Side-chain substitutions in a minibinder directed at formyltetrahydrofolate deformylase

The target is formyltetrahydrofolate deformylase from Gammaproteobacteria, possibly a single domain of it.

Target sequence: MQHEKNHFILKISCPATSGIVAAVASCLAGNGCYIGEMAQFDDEYSGTFFMRAVFRFNDGHDGDIQQLKTGFDVVAKDFAMQWELHDTRRPMRVLFVVRCAFC

Starting binder sequence: EKISKKEFKKIVKRLAKIIKFLFGGDHDDDDDNISLRYFDDDDDDDDDGEGEAEFEIEVNANDSKNFVMSIGELLLENLKKYGLELEVKV

All structures and binding changes described here are computational predictions rather than experimental observations.

Of the starting design, which serves as the first reference, and its Leu15→Arg variant, the reference is predicted to be by far the better binder. Leu15, in the binder's first helix, only grazes target Val98, and with arginine there the complex cannot be modelled reliably. A long, charged side chain is probably hard to accommodate beside this hydrophobic residue, although it may also disturb the binder's own fold.

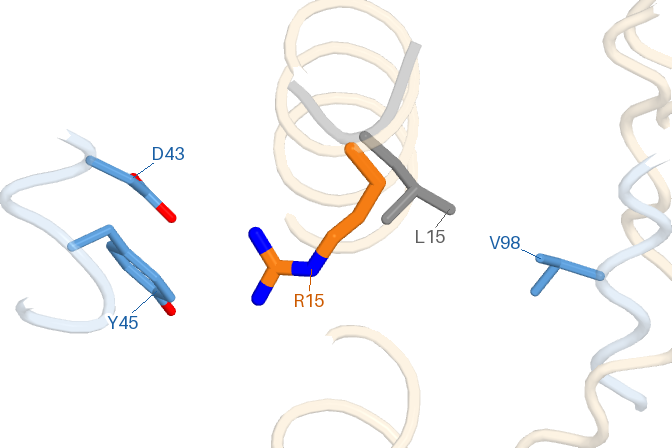
Leu15→Arg with target Asp43, Tyr45 and Val98, showing the old side chain in gray, the new one in orange and target residues in blue. These views use one predicted model apiece and draw its polar contacts as dashes; a bond that most other predictions lack is treated as absent in the text.

In the Phe23→Ile + Ile57→Trp design, the binder's predicted hold on the target is much weaker. Both original residues meet target Phe96: Phe23 rests against it from the first helix, and Ile57, in the second strand, forms a backbone hydrogen bond with it. The variant has no dependable binding geometry. Removing one aromatic ring and adding a larger one elsewhere may spoil the fit around Phe96, but the two effects cannot be separated.

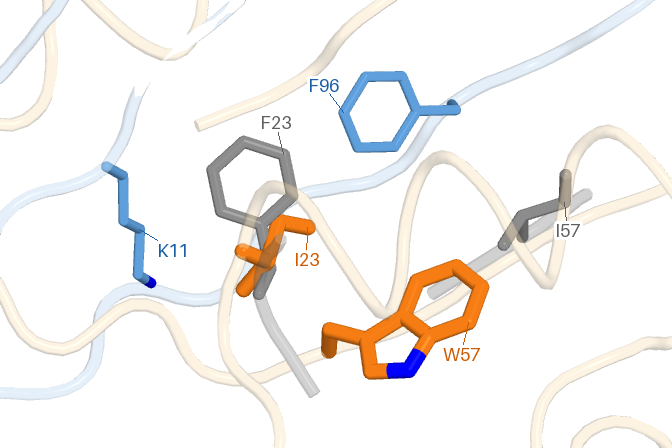
Phe23→Ile + Ile57→Trp with target Lys11 and Phe96, the variant laid onto the earlier design's pose.

For Arg14→Ile + Ile18→Trp, the computed binding outlook is negative. In the reference's first helix, Arg14 forms a salt bridge with target Asp43 and lies against Tyr45, while Ile18 fits against target Phe41, Asp43 and Phe50. The variant's placement is uncertain. Isoleucine cannot supply the charge, and tryptophan may be too large for the space, so either could be responsible.

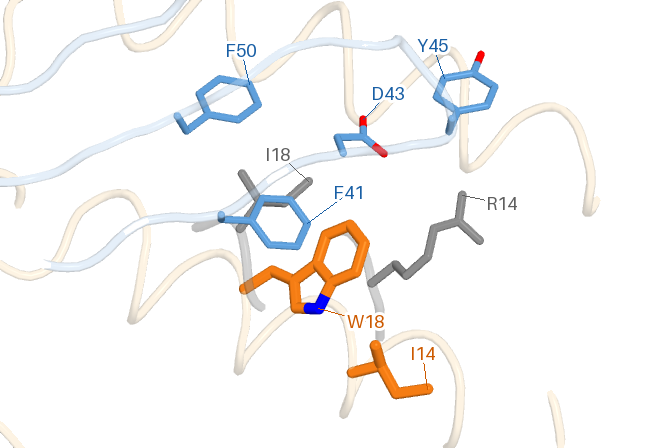
Arg14→Ile + Ile18→Trp with target Phe41, Asp43, Tyr45 and Phe50.

Ala53→Met + Leu86→Phe is predicted to be affinity-neutral. In the second strand, Met53 keeps the backbone hydrogen bond to target Cys100 and also reaches Cys103. In the third, Phe86 keeps the leucine's contact with target Phe96 and adds Val98. These sites seem to have room for larger hydrophobic groups, but the added contacts bring no net gain, and the pair is not retained.

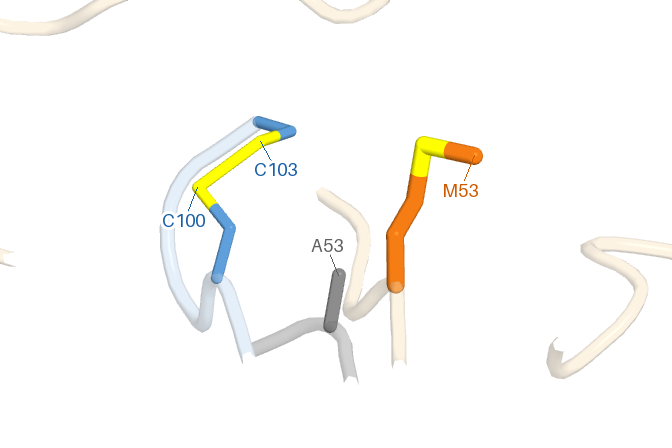
Ala53→Met with target Cys100 and Cys103.

With Asn78→Asp, the modelled interaction is essentially undisturbed. Asn78, in the binder's second helix, rests against target Ser46, whereas the similarly sized aspartate only brushes it. Elsewhere, binder Arg14 gains close contact with target Asp43. The Ser46 contact appears to contribute little, and the reference is unchanged.

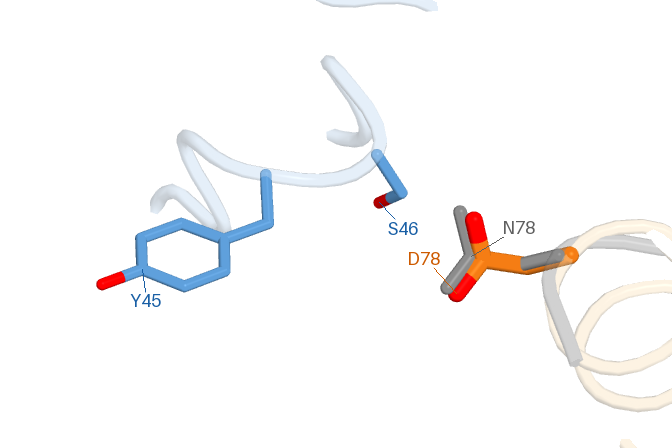
Asn78→Asp with target Tyr45 and Ser46.

Between the reference and the Leu74→Met variant, the better predicted binder is the variant. From the second helix, Leu74 makes only glancing contact with target Ser13, Thr48, Phe50 and Gln82. Methionine settles against Phe50, and binder Ser70 gains a hydrogen bond to target Gln82. The longer, unbranched side chain probably has the reach and flexibility to meet an aromatic surface that leucine nearly misses. This design becomes the reference.

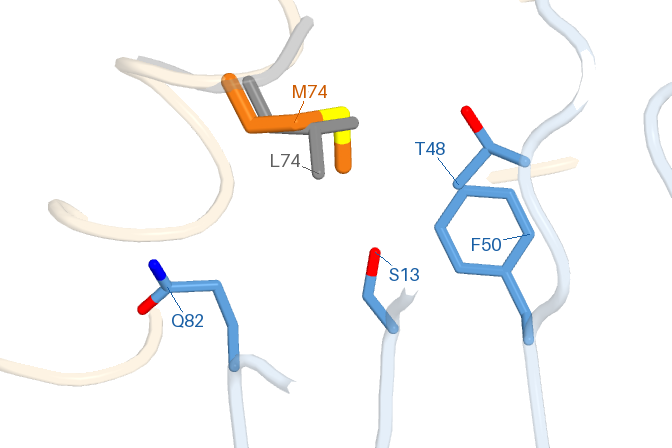
Leu74→Met with target Ser13, Thr48, Phe50 and Gln82.

In the Lys89→Val design, the predicted hold on the target is about the same. Lys89, in the third strand, both lies against target Leu95 and forms a backbone hydrogen bond with it. Valine, which suits a strand, keeps only the hydrogen bond. The main chain seems to matter more here than the side chain, and the substitution is not carried forward.

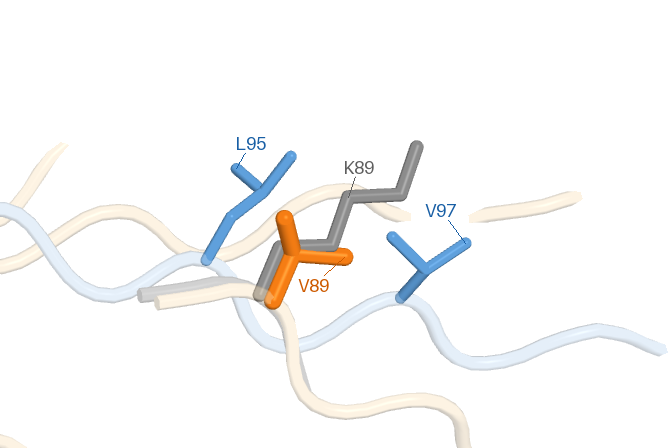
Lys89→Val with target Leu95 and Val97.

The predicted outlook for Arg14→Ala + Lys89→Thr is strongly negative. Ala14 still touches target Tyr45 but cannot form the salt bridge to Asp43, while Thr89, like valine, keeps only the backbone bond to target Leu95. Binder Lys5 and Gly51 lose their contacts with target Cys103, although Leu79 and Leu84 gain contact with target Val98. Since valine is tolerated at position 89, loss of the arginine is the likelier cause, but it is not tested alone.

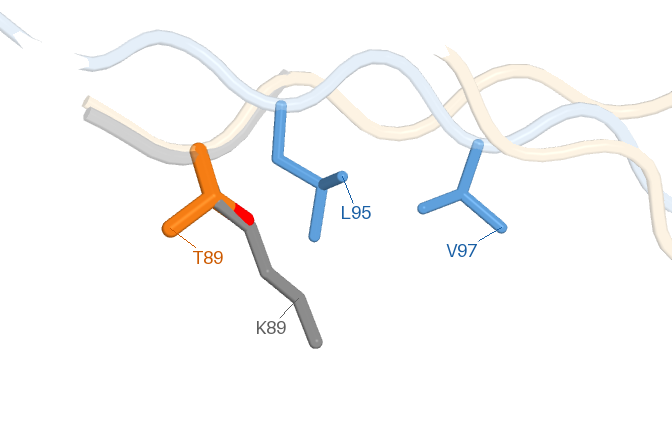
Lys89→Thr with target Leu95 and Val97.

The prediction classes Phe21→Tyr as strongly affinity-reducing. Phe21, in the first helix, lies across target Ala39, Gln40, Phe41, Phe50, Met51 and Arg52, with a backbone hydrogen bond to Arg52. Tyrosine keeps only Ala39 and Phe41, and binder Ser64 loses a backbone bond to target Glu84. The rings differ only by a hydroxyl group, which suggests a snug site with neither room nor a polar partner for it.

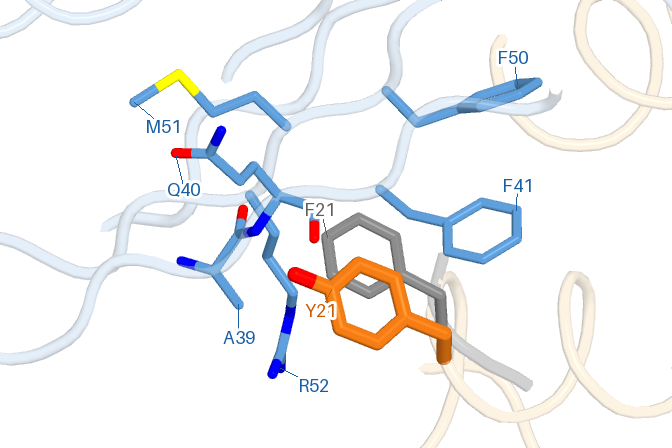
Phe21→Tyr with target Ala39, Gln40, Phe41, Phe50, Met51 and Arg52.

Ile18→Asp + Val59→Asp severely undermines the modelled interaction. Asp18 keeps contact with target Phe41 but loses Asp43 and Phe50. In the second strand, Asp59 forms a salt bridge with target Lys11, and its backbone bonds to target Met92 instead of Val94. The binder shifts as a whole, and its Arg14 loses the salt bridge to target Asp43. Placing carboxylates at hydrophobic sites, one beside the acidic Asp43, probably costs more than the new ion pair returns.

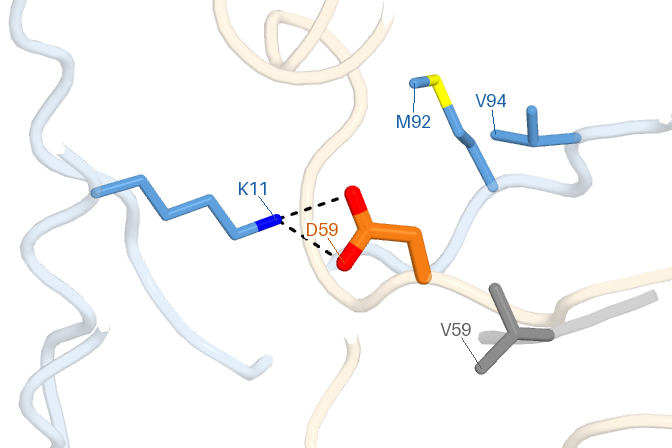
Val59→Asp with target Lys11, Met92 and Val94, the old binder laid onto the new pose.

Set against the Leu22→Val variant, the reference is expected to bind better. Both side chains touch target Phe50 from the first helix, and the backbone bond to target Lys11 persists. The losses lie elsewhere: the salt bridge from binder Arg14 to target Asp43, and the contacts of binder Phe21 and Glu58 with target Arg52 and Arg93, respectively. Valine is shorter and less favorable in a helix, so it may alter how this helix is seated.

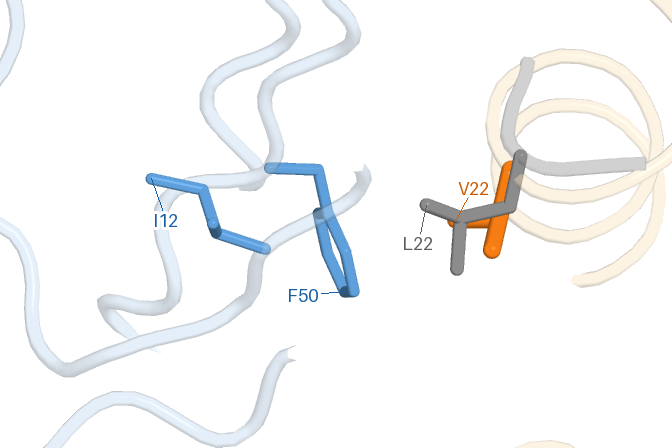
Leu22→Val with target Ile12 and Phe50.

With Ile57→Val, the binder's computed hold is essentially unchanged. The smaller residue preserves the backbone bond to target Phe96. Binder Phe55 and Leu84 gain contact with target Val98, while binder Lys2, Lys5 and Phe8 lose contact with target Phe102, Cys103 and Arg99, respectively. These changes may roughly cancel, and the reference keeps isoleucine.

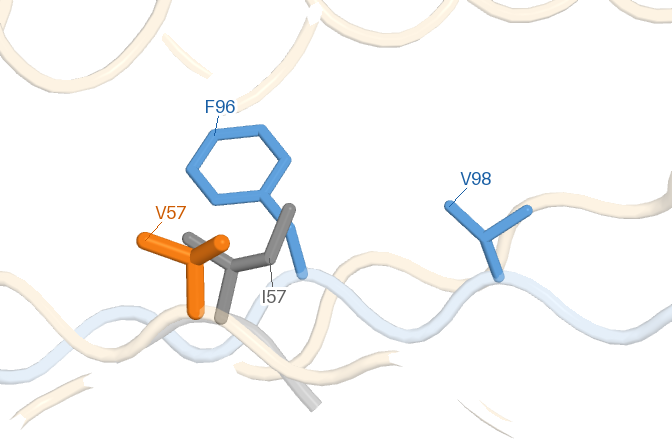
Ile57→Val with target Phe96 and Val98.

For Val59→Leu, the predicted binding outlook is neutral. Leucine maintains the backbone bond to target Val94, and the surrounding contacts are redistributed: binder Ile57 gains contact with target Phe96, for example, while binder Phe8 and Glu54 lose theirs with target Arg99. A slightly larger hydrophobic residue appears compatible with the strand pairing, but it is not adopted.

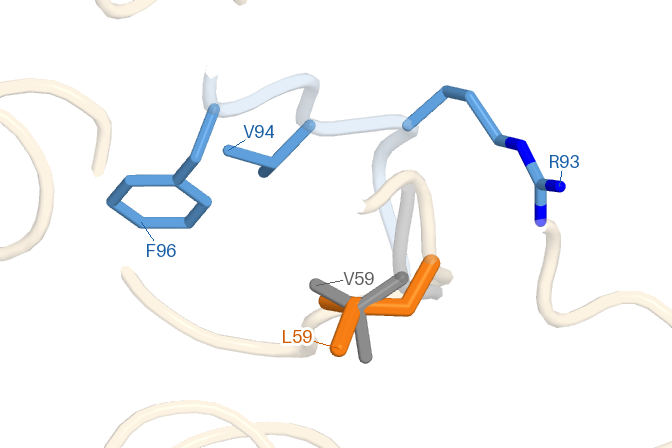
Val59→Leu with target Arg93, Val94 and Phe96.

Asp26→Pro + Met74→Phe is computed to be strongly affinity-reducing. In the reference, the loop residue Asp26 sits near the like charge of target Glu37, and Met74 lies against target Phe50. Any relief from removing that repulsion is not apparent, and no reliable complex emerges. Proline may constrain the loop, or a rigid ring may not fit where methionine does; the result does not distinguish between them.

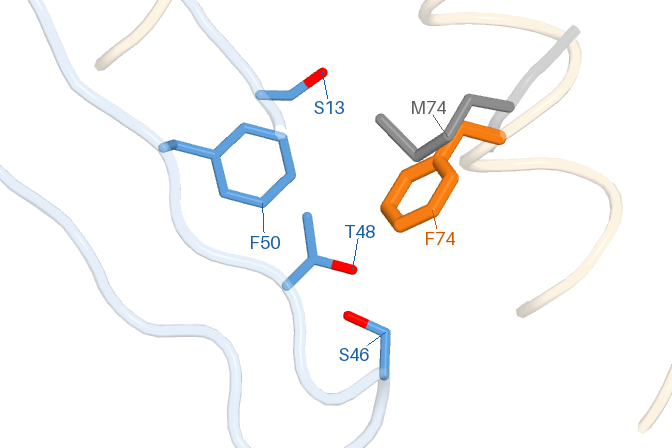
Met74→Phe with target Ser13, Ser46, Thr48 and Phe50.

Asp63→Ser + Tyr82→His greatly reinforces the predicted interaction. Asp63, in the loop before the second helix, forms a salt bridge with target Lys11 but also lies close to the negative charge of target Glu84. The neutral serine forms hydrogen bonds with both. Binder Asn62 gains hydrogen bonds to target Lys11 and the backbone of Arg89, and binder Val90 meets target Val94. Neither tyrosine nor histidine at binder position 82 contacts the target consistently. Serine is therefore the more plausible source of the gain, although an indirect effect of histidine cannot be excluded. Both substitutions enter the reference.

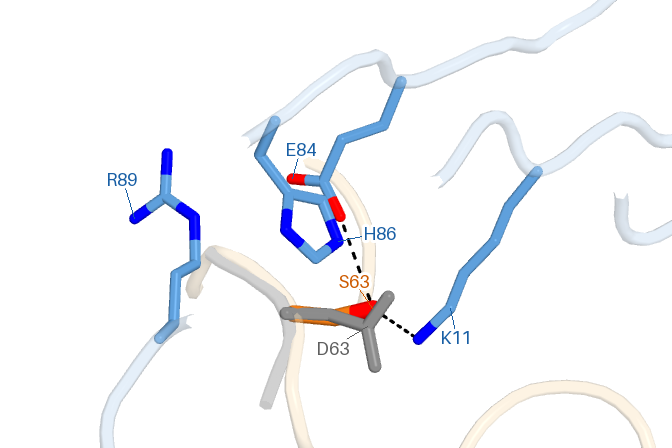
Asp63→Ser with target Lys11, Glu84, His86 and Arg89.

Of this new reference and its Ile57→Val variant, the better predicted binder is the reference. The backbone bond to target Phe96 again survives, and binder Phe55 and Leu84 again gain contact with target Val98. Binder Gly51 gains a backbone bond to target Phe102, while binder Phe8 and Glu54 both lose contact with target Arg99. The contacts do not clearly explain why a previously neutral substitution is now unfavorable; its effect appears to depend on the surrounding sequence.

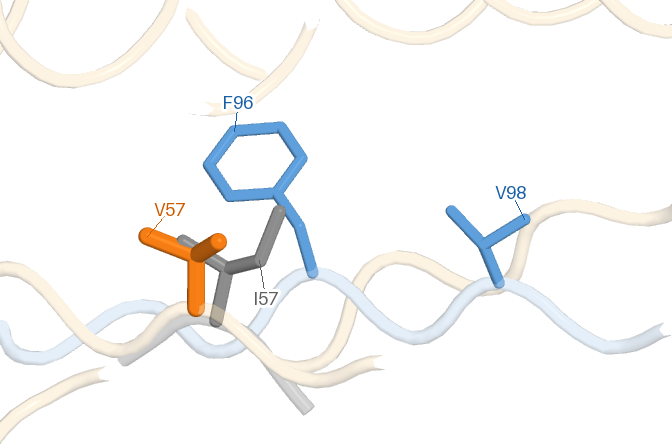
Ile57→Val with target Phe96 and Val98.

The best design overall carries Leu74→Met + Asp63→Ser + Tyr82→His. It is predicted to bind far better than the starting design, and its interface is modelled with confidence.

Final binder sequence: EKISKKEFKKIVKRLAKIIKFLFGGDHDDDDDNISLRYFDDDDDDDDDGEGEAEFEIEVNANSSKNFVMSIGEMLLENLKKHGLELEVKV

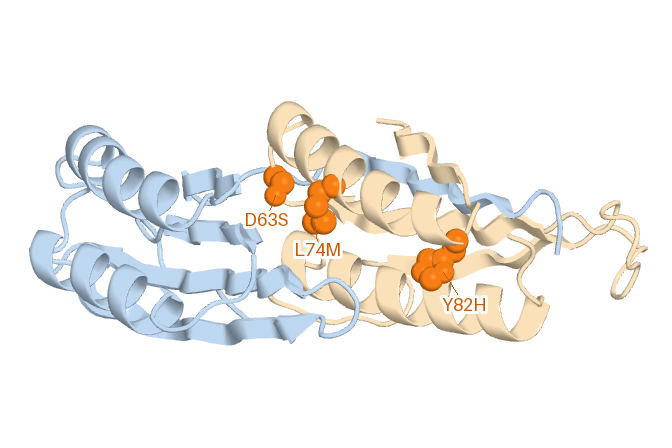
The whole final complex, with the target in pale blue, the binder in pale orange and the side chains that differ from the start as orange spheres.

For this target, the predictions favor a binder whose second and third strands pair with the backbone of the target segment from Met92 to Cys103. Hydrophobic side chains suit the face around target Phe96 and Val98, including binder Leu15, Phe23 and Ile57, with isoleucine safer than valine at 57. Binder position 59 accepts valine or leucine, and positions 53, 78, 86 and 89 allow some variation without predicted benefit.

Around target Phe41 and Phe50, the favored binder residues are phenylalanine at 21, leucine at 22, a flexible methionine at 74 and, on evidence from paired substitutions, isoleucine at 18. Paired substitutions also point to arginine at 14, opposite target Asp43, and to a small, neutral hydrogen-bonding residue at 63, between target Lys11 and Glu84. The predictions argue against charges at hydrophobic sites, a hydroxyl on the ring at 21 and a shorter side chain at 22, and more tentatively against bulky aromatic residues at 18, 57 and 74.